Target, a YncE family protein from Enterobacteriaceae: MCHFNGVSRDTPWVGWIDLKTGKSTTVKVPQAQGATDIARDPQTGRLYVASQETNNVVVLDAGGKVLADTYIGAGGVSVVWDPVTSQVFAATRAGGTVAVLNKDGKLVANIPMDETPNHLTAAPDGTVYLVSMYGTSGDKAQTGSVTKITPKN

Starting minibinder: MLSTFEKNDFSVRVRKEDGKYTVKFETKNSPYLFISEMPTEEMLKRKLTIFAKKNGLDPEEILKSFGLT

This is the structural model for those sequences.
Amino acid sequence: MCHFNGVSRDTPWVGWIDLKTGKSTTVKVPQAQGATDIARDPQTGRLYVASQETNNVVVLDAGGKVLADTYIGAGGVSVVWDPVTSQVFAATRAGGTVAVLNKDGKLVANIPMDETPNHLTAAPDGTVYLVSMYGTSGDKAQTGSVTKITPKN
Amino acid sequence: MLSTFEKNDFSVRVRKEDGKYTVKFETKNSPYLFISEMPTEEMLKRKLTIFAKKNGLDPEEILKSFGLT
């Protein structure tokens, strides 16, 4: 349970760091080129890796075995695990969507967004927040929005 | 103020509260509600325009329905 997980954008690996000992372990995951973010289900130890070059979410078991490889759209840049819904949310920057996957990596929905989705975070109550950017031009260079994503009922 | 635009599988609700605009998006094919706050009318129009284009909807139709044209 006391682990930190990391990914490498330039080298397709996934890492574990034991927080008590500082020992690290890595596994190569060639399916995850340009990996930018990783999320973990603490109940199963499964990992979910979002990648901007392979445009996917890769699901790994706790030991690093690939369980699923799901296309989500152009430029996977952020991924979170929502413990309340047992769903995975991933932002596609170039694709302009939020993908929703179940715990097994099956795509449940892929919702078009109005901006460049950039960063996701999940709150303990199951609410997911998305930060989107409105571009980098001078007239709108520093504006963005926060979108709250919640179950309808 | 509360206004709603519905077309195809999309529903968009706009509400003005405390000088801000709250926008709620949902679709029939998703169990999720998307909620954003826009601080100005200009930002509201930009949000609705981009969202309409990404979903194959007419931005002018949506803006007209909220009195934003």

All structures and outcomes here are model predictions, and none has been checked by experiment.

## Variant 1

The binder receives p.Lys28Gln, p.Ile50Arg and p.Phe51Arg. Helical Ile50 lies against target Asp114 and Glu115, while Lys28 and Phe51 only graze target Lys152 and Pro112, respectively. The variant scores below the starting design, which remains the baseline. Arg51 forms a salt bridge with target Asp114, but binder Arg46 loses its bridge to Glu115. The added arginines may rearrange charge pairing without a net benefit.

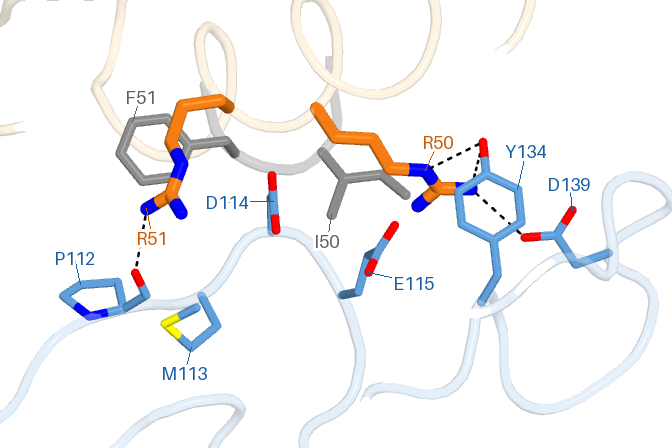
p.Ile50Arg and p.Phe51Arg near target Pro112, Asp114 and Glu115, with old side chains gray, new ones orange and target residues blue. Dashes in these pictures mark polar contacts in a single prediction; the discussion ignores those that don't recur across predictions.

## Variant 2

Both p.Tyr32Phe and p.Phe34Lys fall in the binder's fourth strand. Tyr32 hydrogen-bonds to target Gln87 and rests on Phe89, Val100, Ile149 and Pro151; Phe34 covers target Ile111, Met113, Thr147 and Ile149. The modelled interaction gets weaker. Phe32 gives up the hydrogen bond but spreads onto target Ala109 and Ile111, while Lys34 loses Ile149. A charge on this largely nonpolar patch is a plausible cost.

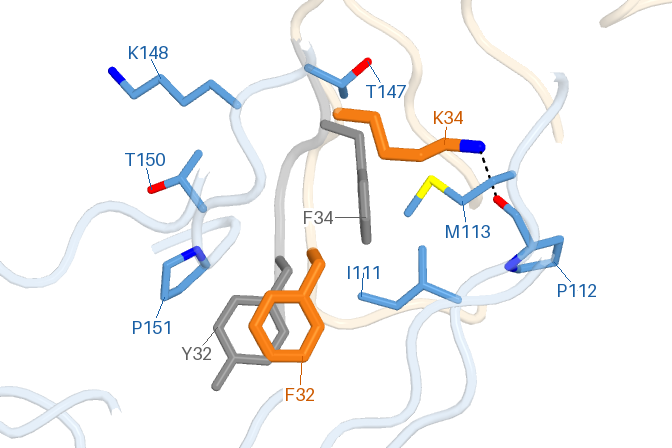
p.Tyr32Phe and p.Phe34Lys beside target Ile111, Met113, Thr147 and Pro151.

## Variant 3

Next come p.Ser36His, p.Glu37Trp and p.Arg46Tyr. Ser36 hydrogen-bonds to target Thr147, Glu37 brushes Val146, and Arg46 pairs with Glu115 and leans on Tyr134. The combination is predicted to impair binding severely. No reliable complex emerges, so any crowding by the new rings is conjecture.

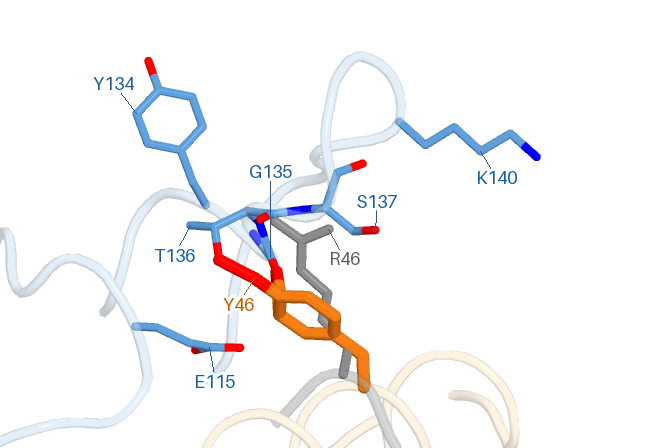
p.Arg46Tyr near target Glu115, Tyr134 and Lys140.

## Variant 4

The binder's first helix takes p.Glu42Ala, p.Phe51Asp and p.Lys54Tyr. Glu42 has no persistent partner, and Phe51 and Lys54 only skim the target around Pro112. This variant scores far below the baseline. Tyr54 settles on target Pro112, but binder Lys47 loses Asp114 and Thr147. Asp51 may be unwelcome near the target's acidic Asp114–Glu115 loop.

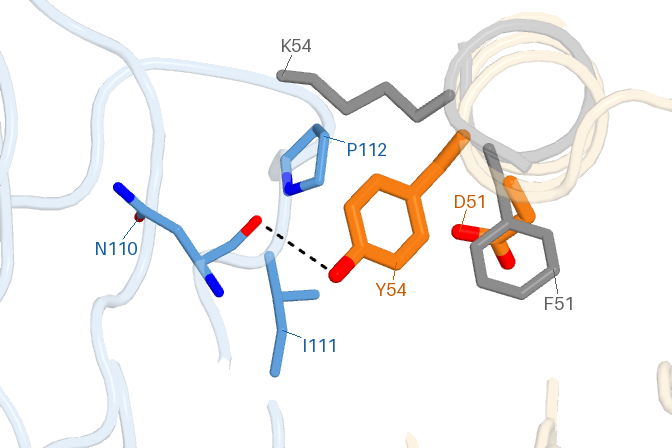
p.Lys54Tyr and p.Phe51Asp near target Asn110, Ile111 and Pro112, with the old binder overlaid on the new pose.

## Variant 5

Here the substitutions are p.Leu33Pro and p.Met43Arg. Leu33 pairs backbone to backbone with target Thr150, and Met43 touches target Tyr134 and Thr143. Together they are predicted to be very harmful, and the binder has no dependable placement. Proline lacks the amide hydrogen used in strand pairing, which makes it the likelier cause.

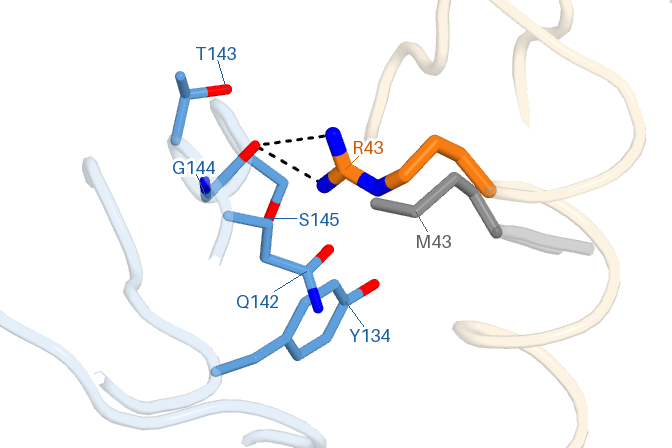
p.Met43Arg near target Tyr134 and Thr143.

## Variant 6

This variant carries p.Glu26Gln, p.Lys47Ile and p.Ile50Val. Glu26 forms a salt bridge with target Lys152, Lys47 bonds to Asp114 and Thr147, and Ile50 rests on Asp114 and Glu115. The modelled interaction gets much weaker, with no trustworthy arrangement of the chains. Removing charge pairs at both ends of the interface could explain this.

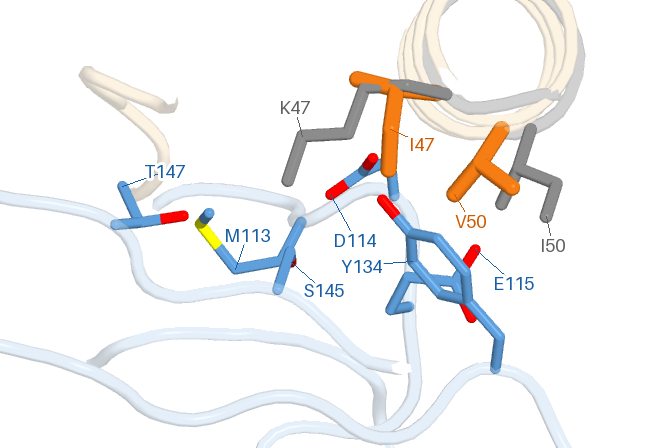
p.Lys47Ile and p.Ile50Val near target Asp114, Glu115 and Thr147, with the variant overlaid on the baseline's pose.

## Variant 7

Now p.Glu26Gln joins p.Pro31Tyr and p.Glu42Asp. Glu26 meets target Lys152 through its side chain and Pro31 through its backbone; Glu42 has no lasting contact. The variant falls far below the baseline in score. Tyr31 keeps the backbone bond, but Gln26 cannot form the salt bridge, and binder Arg46 loses target Glu115. Lost charge pairing or a looser loop without proline may contribute.

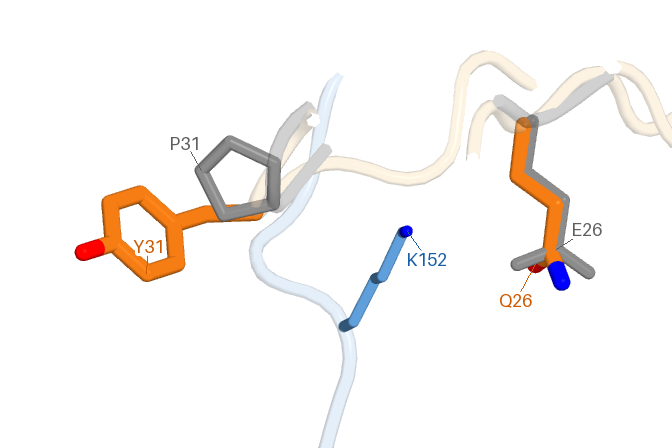
p.Pro31Tyr and p.Glu26Gln beside target Lys152.

## Variant 8

The substitutions p.Tyr32Phe and p.Leu33Pro alter neighbors: Tyr32 sits among target Gln87, Phe89 and Val100, and Leu33 pairs with Thr150. A large impairment of binding is predicted, and the docking is unresolved. As in variant 5, proline probably interrupts the strand pairing.

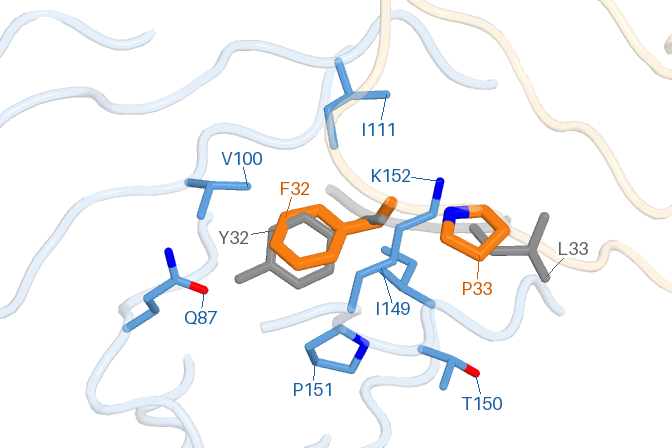
p.Tyr32Phe and p.Leu33Pro near target Gln87, Val100 and Thr150.

## Variant 9

This variant combines p.Phe34Leu, p.Ser36Val and p.Ile50Arg. Phe34 covers the target's Ile111–Met113–Ile149 patch, Ser36 hydrogen-bonds to Thr147, and Ile50 contacts Asp114 and Glu115. The set is predicted to improve binding, and all three substitutions enter the baseline.

Leu34 keeps the phenylalanine's partners, and Val36, a good strand former, packs against target Thr147. Arg50 reaches target Tyr134 and takes over the Glu115 salt bridge from binder Arg46. That pairing, absent from Arg50 in variant 1, may help, although no substitution can be credited alone.

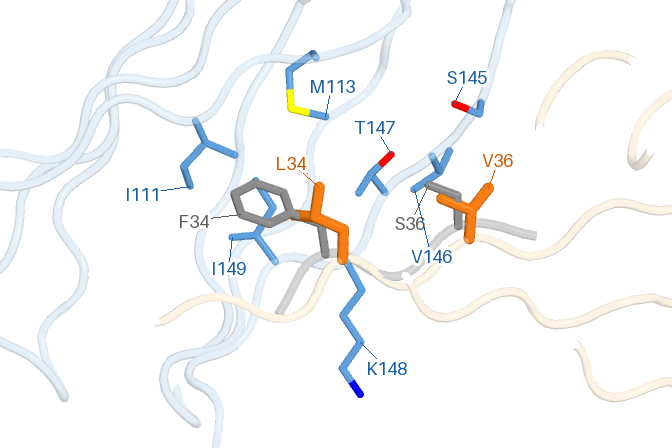
p.Phe34Leu and p.Ser36Val against target Ile111, Met113, Thr147 and Ile149.

## Variant 10

The binder takes p.Pro31Leu, p.Arg50Met and p.Phe51Gln. Pro31 bonds to the backbone of target Lys152, Arg50 pairs with Glu115, and Phe51 grazes Asp114. The variant scores below the baseline. Leu31 retains the backbone bond and Gln51 hydrogen-bonds to target Asp114. Met50 preserves the packing but not the salt bridge, suggesting that charge matters there.

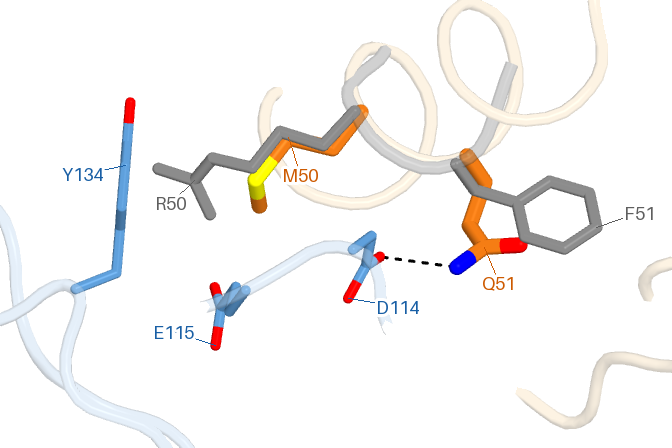
p.Arg50Met and p.Phe51Gln beside target Asp114, Glu115 and Tyr134.

## Variant 11

Here p.Ser30Ile accompanies p.Tyr32Phe. Loop residue Ser30 bonds through its backbone to target Lys152; Tyr32 hydrogen-bonds to Gln87 amid nonpolar target side chains. The modelled interaction gets stronger, and both substitutions join the baseline.

Ile30 keeps the backbone bond and adds packing on target Ile111 and Pro112. Phe32 gives up Gln87 while gaining Ala109, Thr150 and Pro151. Broader hydrophobic coverage probably outweighs the lost hydrogen bond, and the setbacks in variants 2 and 8 may therefore reflect the substitutions accompanying Phe32.

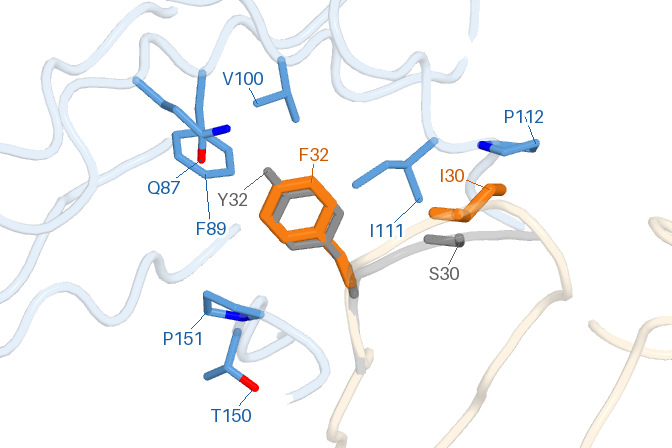
p.Tyr32Phe and p.Ser30Ile near target Gln87, Phe89, Ile111 and Pro112.

## Variant 12

Next are p.Leu33Gln and p.Asn55His. Leu33 pairs with the backbone of target Thr150, while Asn55 now has no steady partner. The pair is predicted to be harmless but no help, and is not kept. Gln33 preserves the pairing and adds a side-chain bond to Thr150; His55 touches target Pro112. The backbone seems to be what counts at binder position 33.

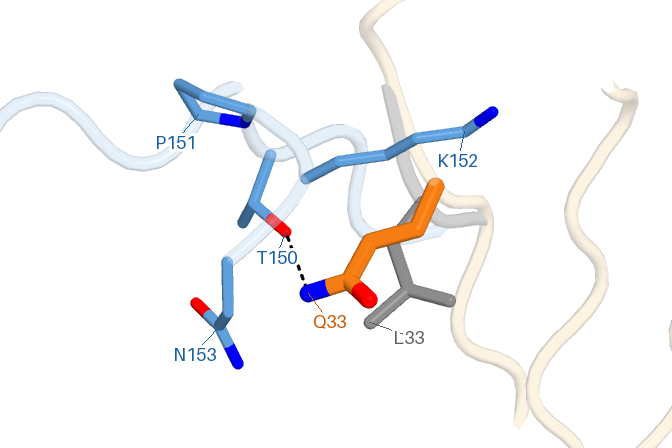
p.Leu33Gln beside target Thr150, Pro151 and Lys152.

## Variant 13

The substitutions p.Tyr21Phe and p.Met43Leu replace a residue with no stable target contact and one that brushes target Thr143. The variant scores level with the baseline, which stands. Neither new side chain engages the target, consistent with peripheral positions.

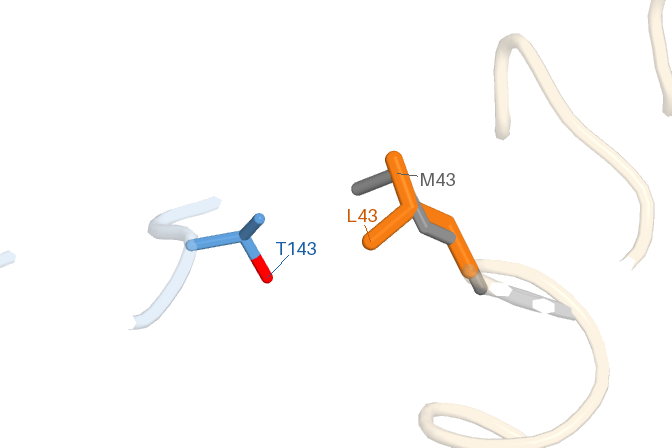
p.Met43Leu near target Thr143.

## Variant 14

With p.Pro31Ala and p.Leu34Ala, two side chains shrink. Pro31 pairs with target Lys152, and Leu34 covers Ile111, Met113, Thr147 and Ile149. The change is predicted to be highly harmful, and no credible complex results. Alanine is probably too small for the patch under position 34, and the loop may also miss proline's rigidity.

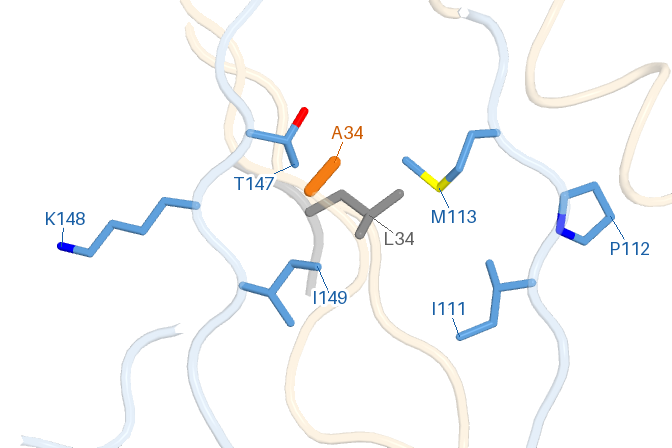
p.Leu34Ala facing target Ile111, Met113, Thr147 and Ile149.

## Variant 15

This variant brings p.Leu34Lys, p.Arg46Ile and p.Lys47Phe. Leu34 occupies the hydrophobic patch, Arg46 lies against the like-charged target Lys140, and Lys47 bridges to Asp114 and Glu115. The modelled interaction becomes far weaker. Lys34 pairs with target Asp114 but loses Ile149, as in variant 2. Ile46 loses contact with the target, and Phe47 packs without salt bridges. Exchanging charged and nonpolar roles at positions 34 and 47 apparently suits neither surface.

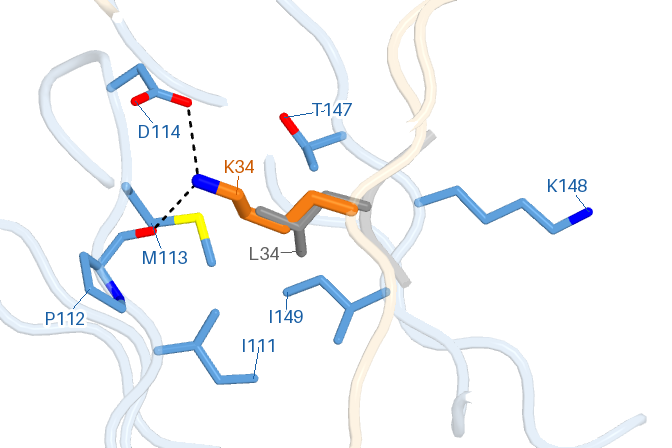
p.Leu34Lys near target Ile111, Met113, Asp114 and Ile149.

## Variant 16

The binder receives p.Thr27Asp and p.Ile62Met. Thr27 bonds through its backbone to target Lys152; Ile62, in the second helix, has no regular target contact. Predicted binding is essentially unchanged, and the baseline stays. Asp27 keeps the bond, which needs no particular side chain, and Met62 gains no partner.

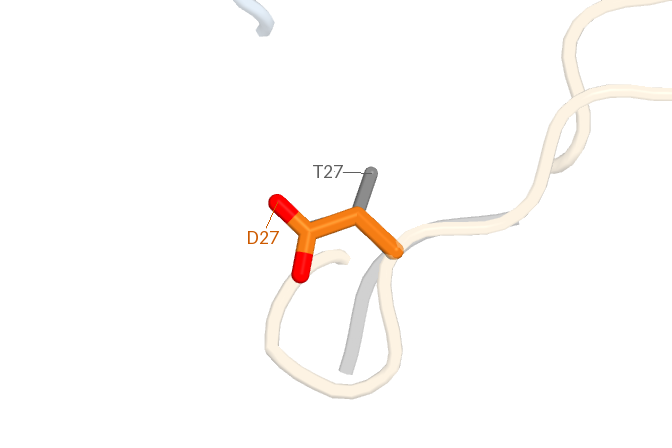
p.Thr27Asp, with no target residue near enough to draw.

## Variant 17

Valine enters twice, through p.Thr27Val and p.Ile30Val. Both original residues bond by their backbones to target Lys152, and Ile30 also covers Ile111 and Pro112. The pair is predicted to impair binding. The Lys152 bonds persist, but Val30 no longer reaches Pro112, and binder Phe51 loses a backbone bond to target Asp114. The shorter side chain at position 30 is a plausible cause.

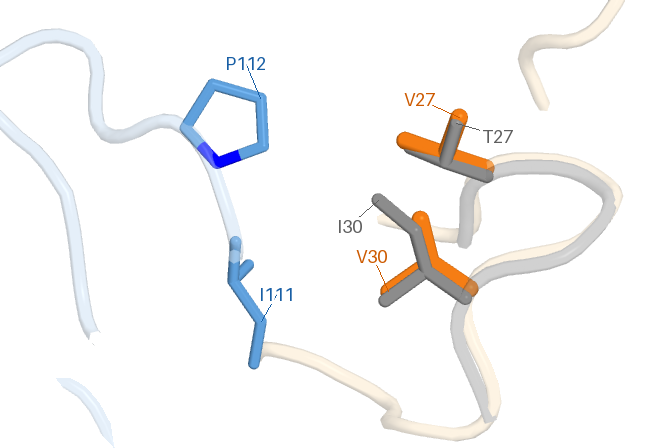
p.Ile30Val and p.Thr27Val, with target Ile111 and Pro112.

## Variant 18

The substitutions are p.Ile30Ser and p.Phe32Lys. Ile30 rests on target Ile111 and Pro112, and Phe32 nestles among Phe89, Val100, Ile149 and their neighbors. The variant scores far below the baseline, and its position on the target is uncertain. Serine was compatible with docking in earlier designs, so a charge in the nonpolar pocket is probably the larger problem.

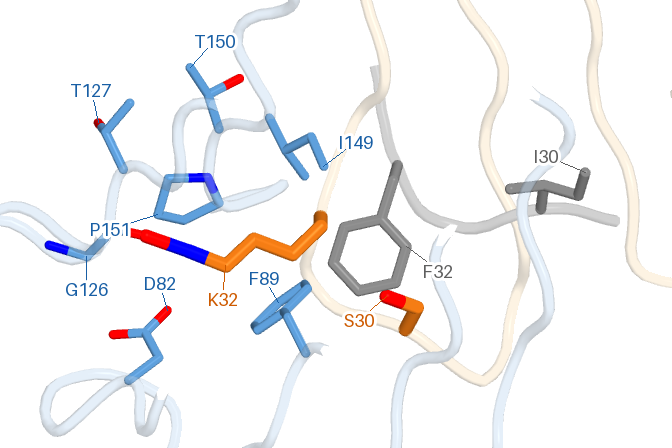
p.Phe32Lys and p.Ile30Ser, with target Phe89, Ile149 and Pro151.

## What the target favors

The best design is variant 11, which carries p.Ser30Ile, p.Tyr32Phe, p.Phe34Leu, p.Ser36Val and p.Ile50Arg. It scores far above the starting design and has a confidently predicted interface.

Final sequence: MLSTFEKNDFSVRVRKEDGKYTVKFETKNIPFLLIVEMPTEEMLKRKLTRFAKKNGLDPEEILKSFGLT

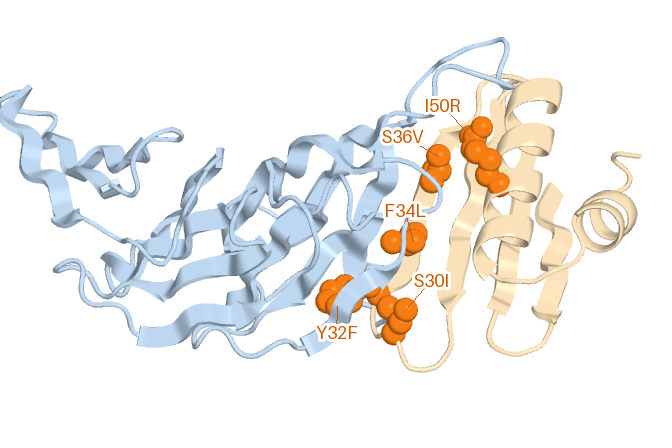
The final complex, with the target pale blue, the binder pale orange and side chains that differ from the start as orange spheres.

The predictions favor a binder whose backbone at positions 31, 33 and 35 pairs with target Lys152, Thr150 and Lys148. Position 33 accepts leucine or glutamine, but proline there should be avoided. Proline is best retained at 31 and glutamate at 26, although neither was changed alone.

Along this strand and the preceding loop, the models prefer nonpolar side chains: isoleucine at 30 over target Ile111 and Pro112, phenylalanine at 32 in the Phe89–Val100–Ile149 pocket, leucine at 34 beside Met113, and valine at 36 on Thr147. Variants with lysine at 32 or 34, alanine at 34, or a shorter residue than isoleucine replacing it at 30 all score lower.

On the binder's helix, the predictions favor Lys47 and Arg50 facing target Asp114 and Glu115. Making these positions nonpolar, or placing aspartate at 51, accompanies weaker predicted binding, and an extra arginine at 51 shows no evident benefit. Because substitutions always come in groups, these individual preferences remain inferences.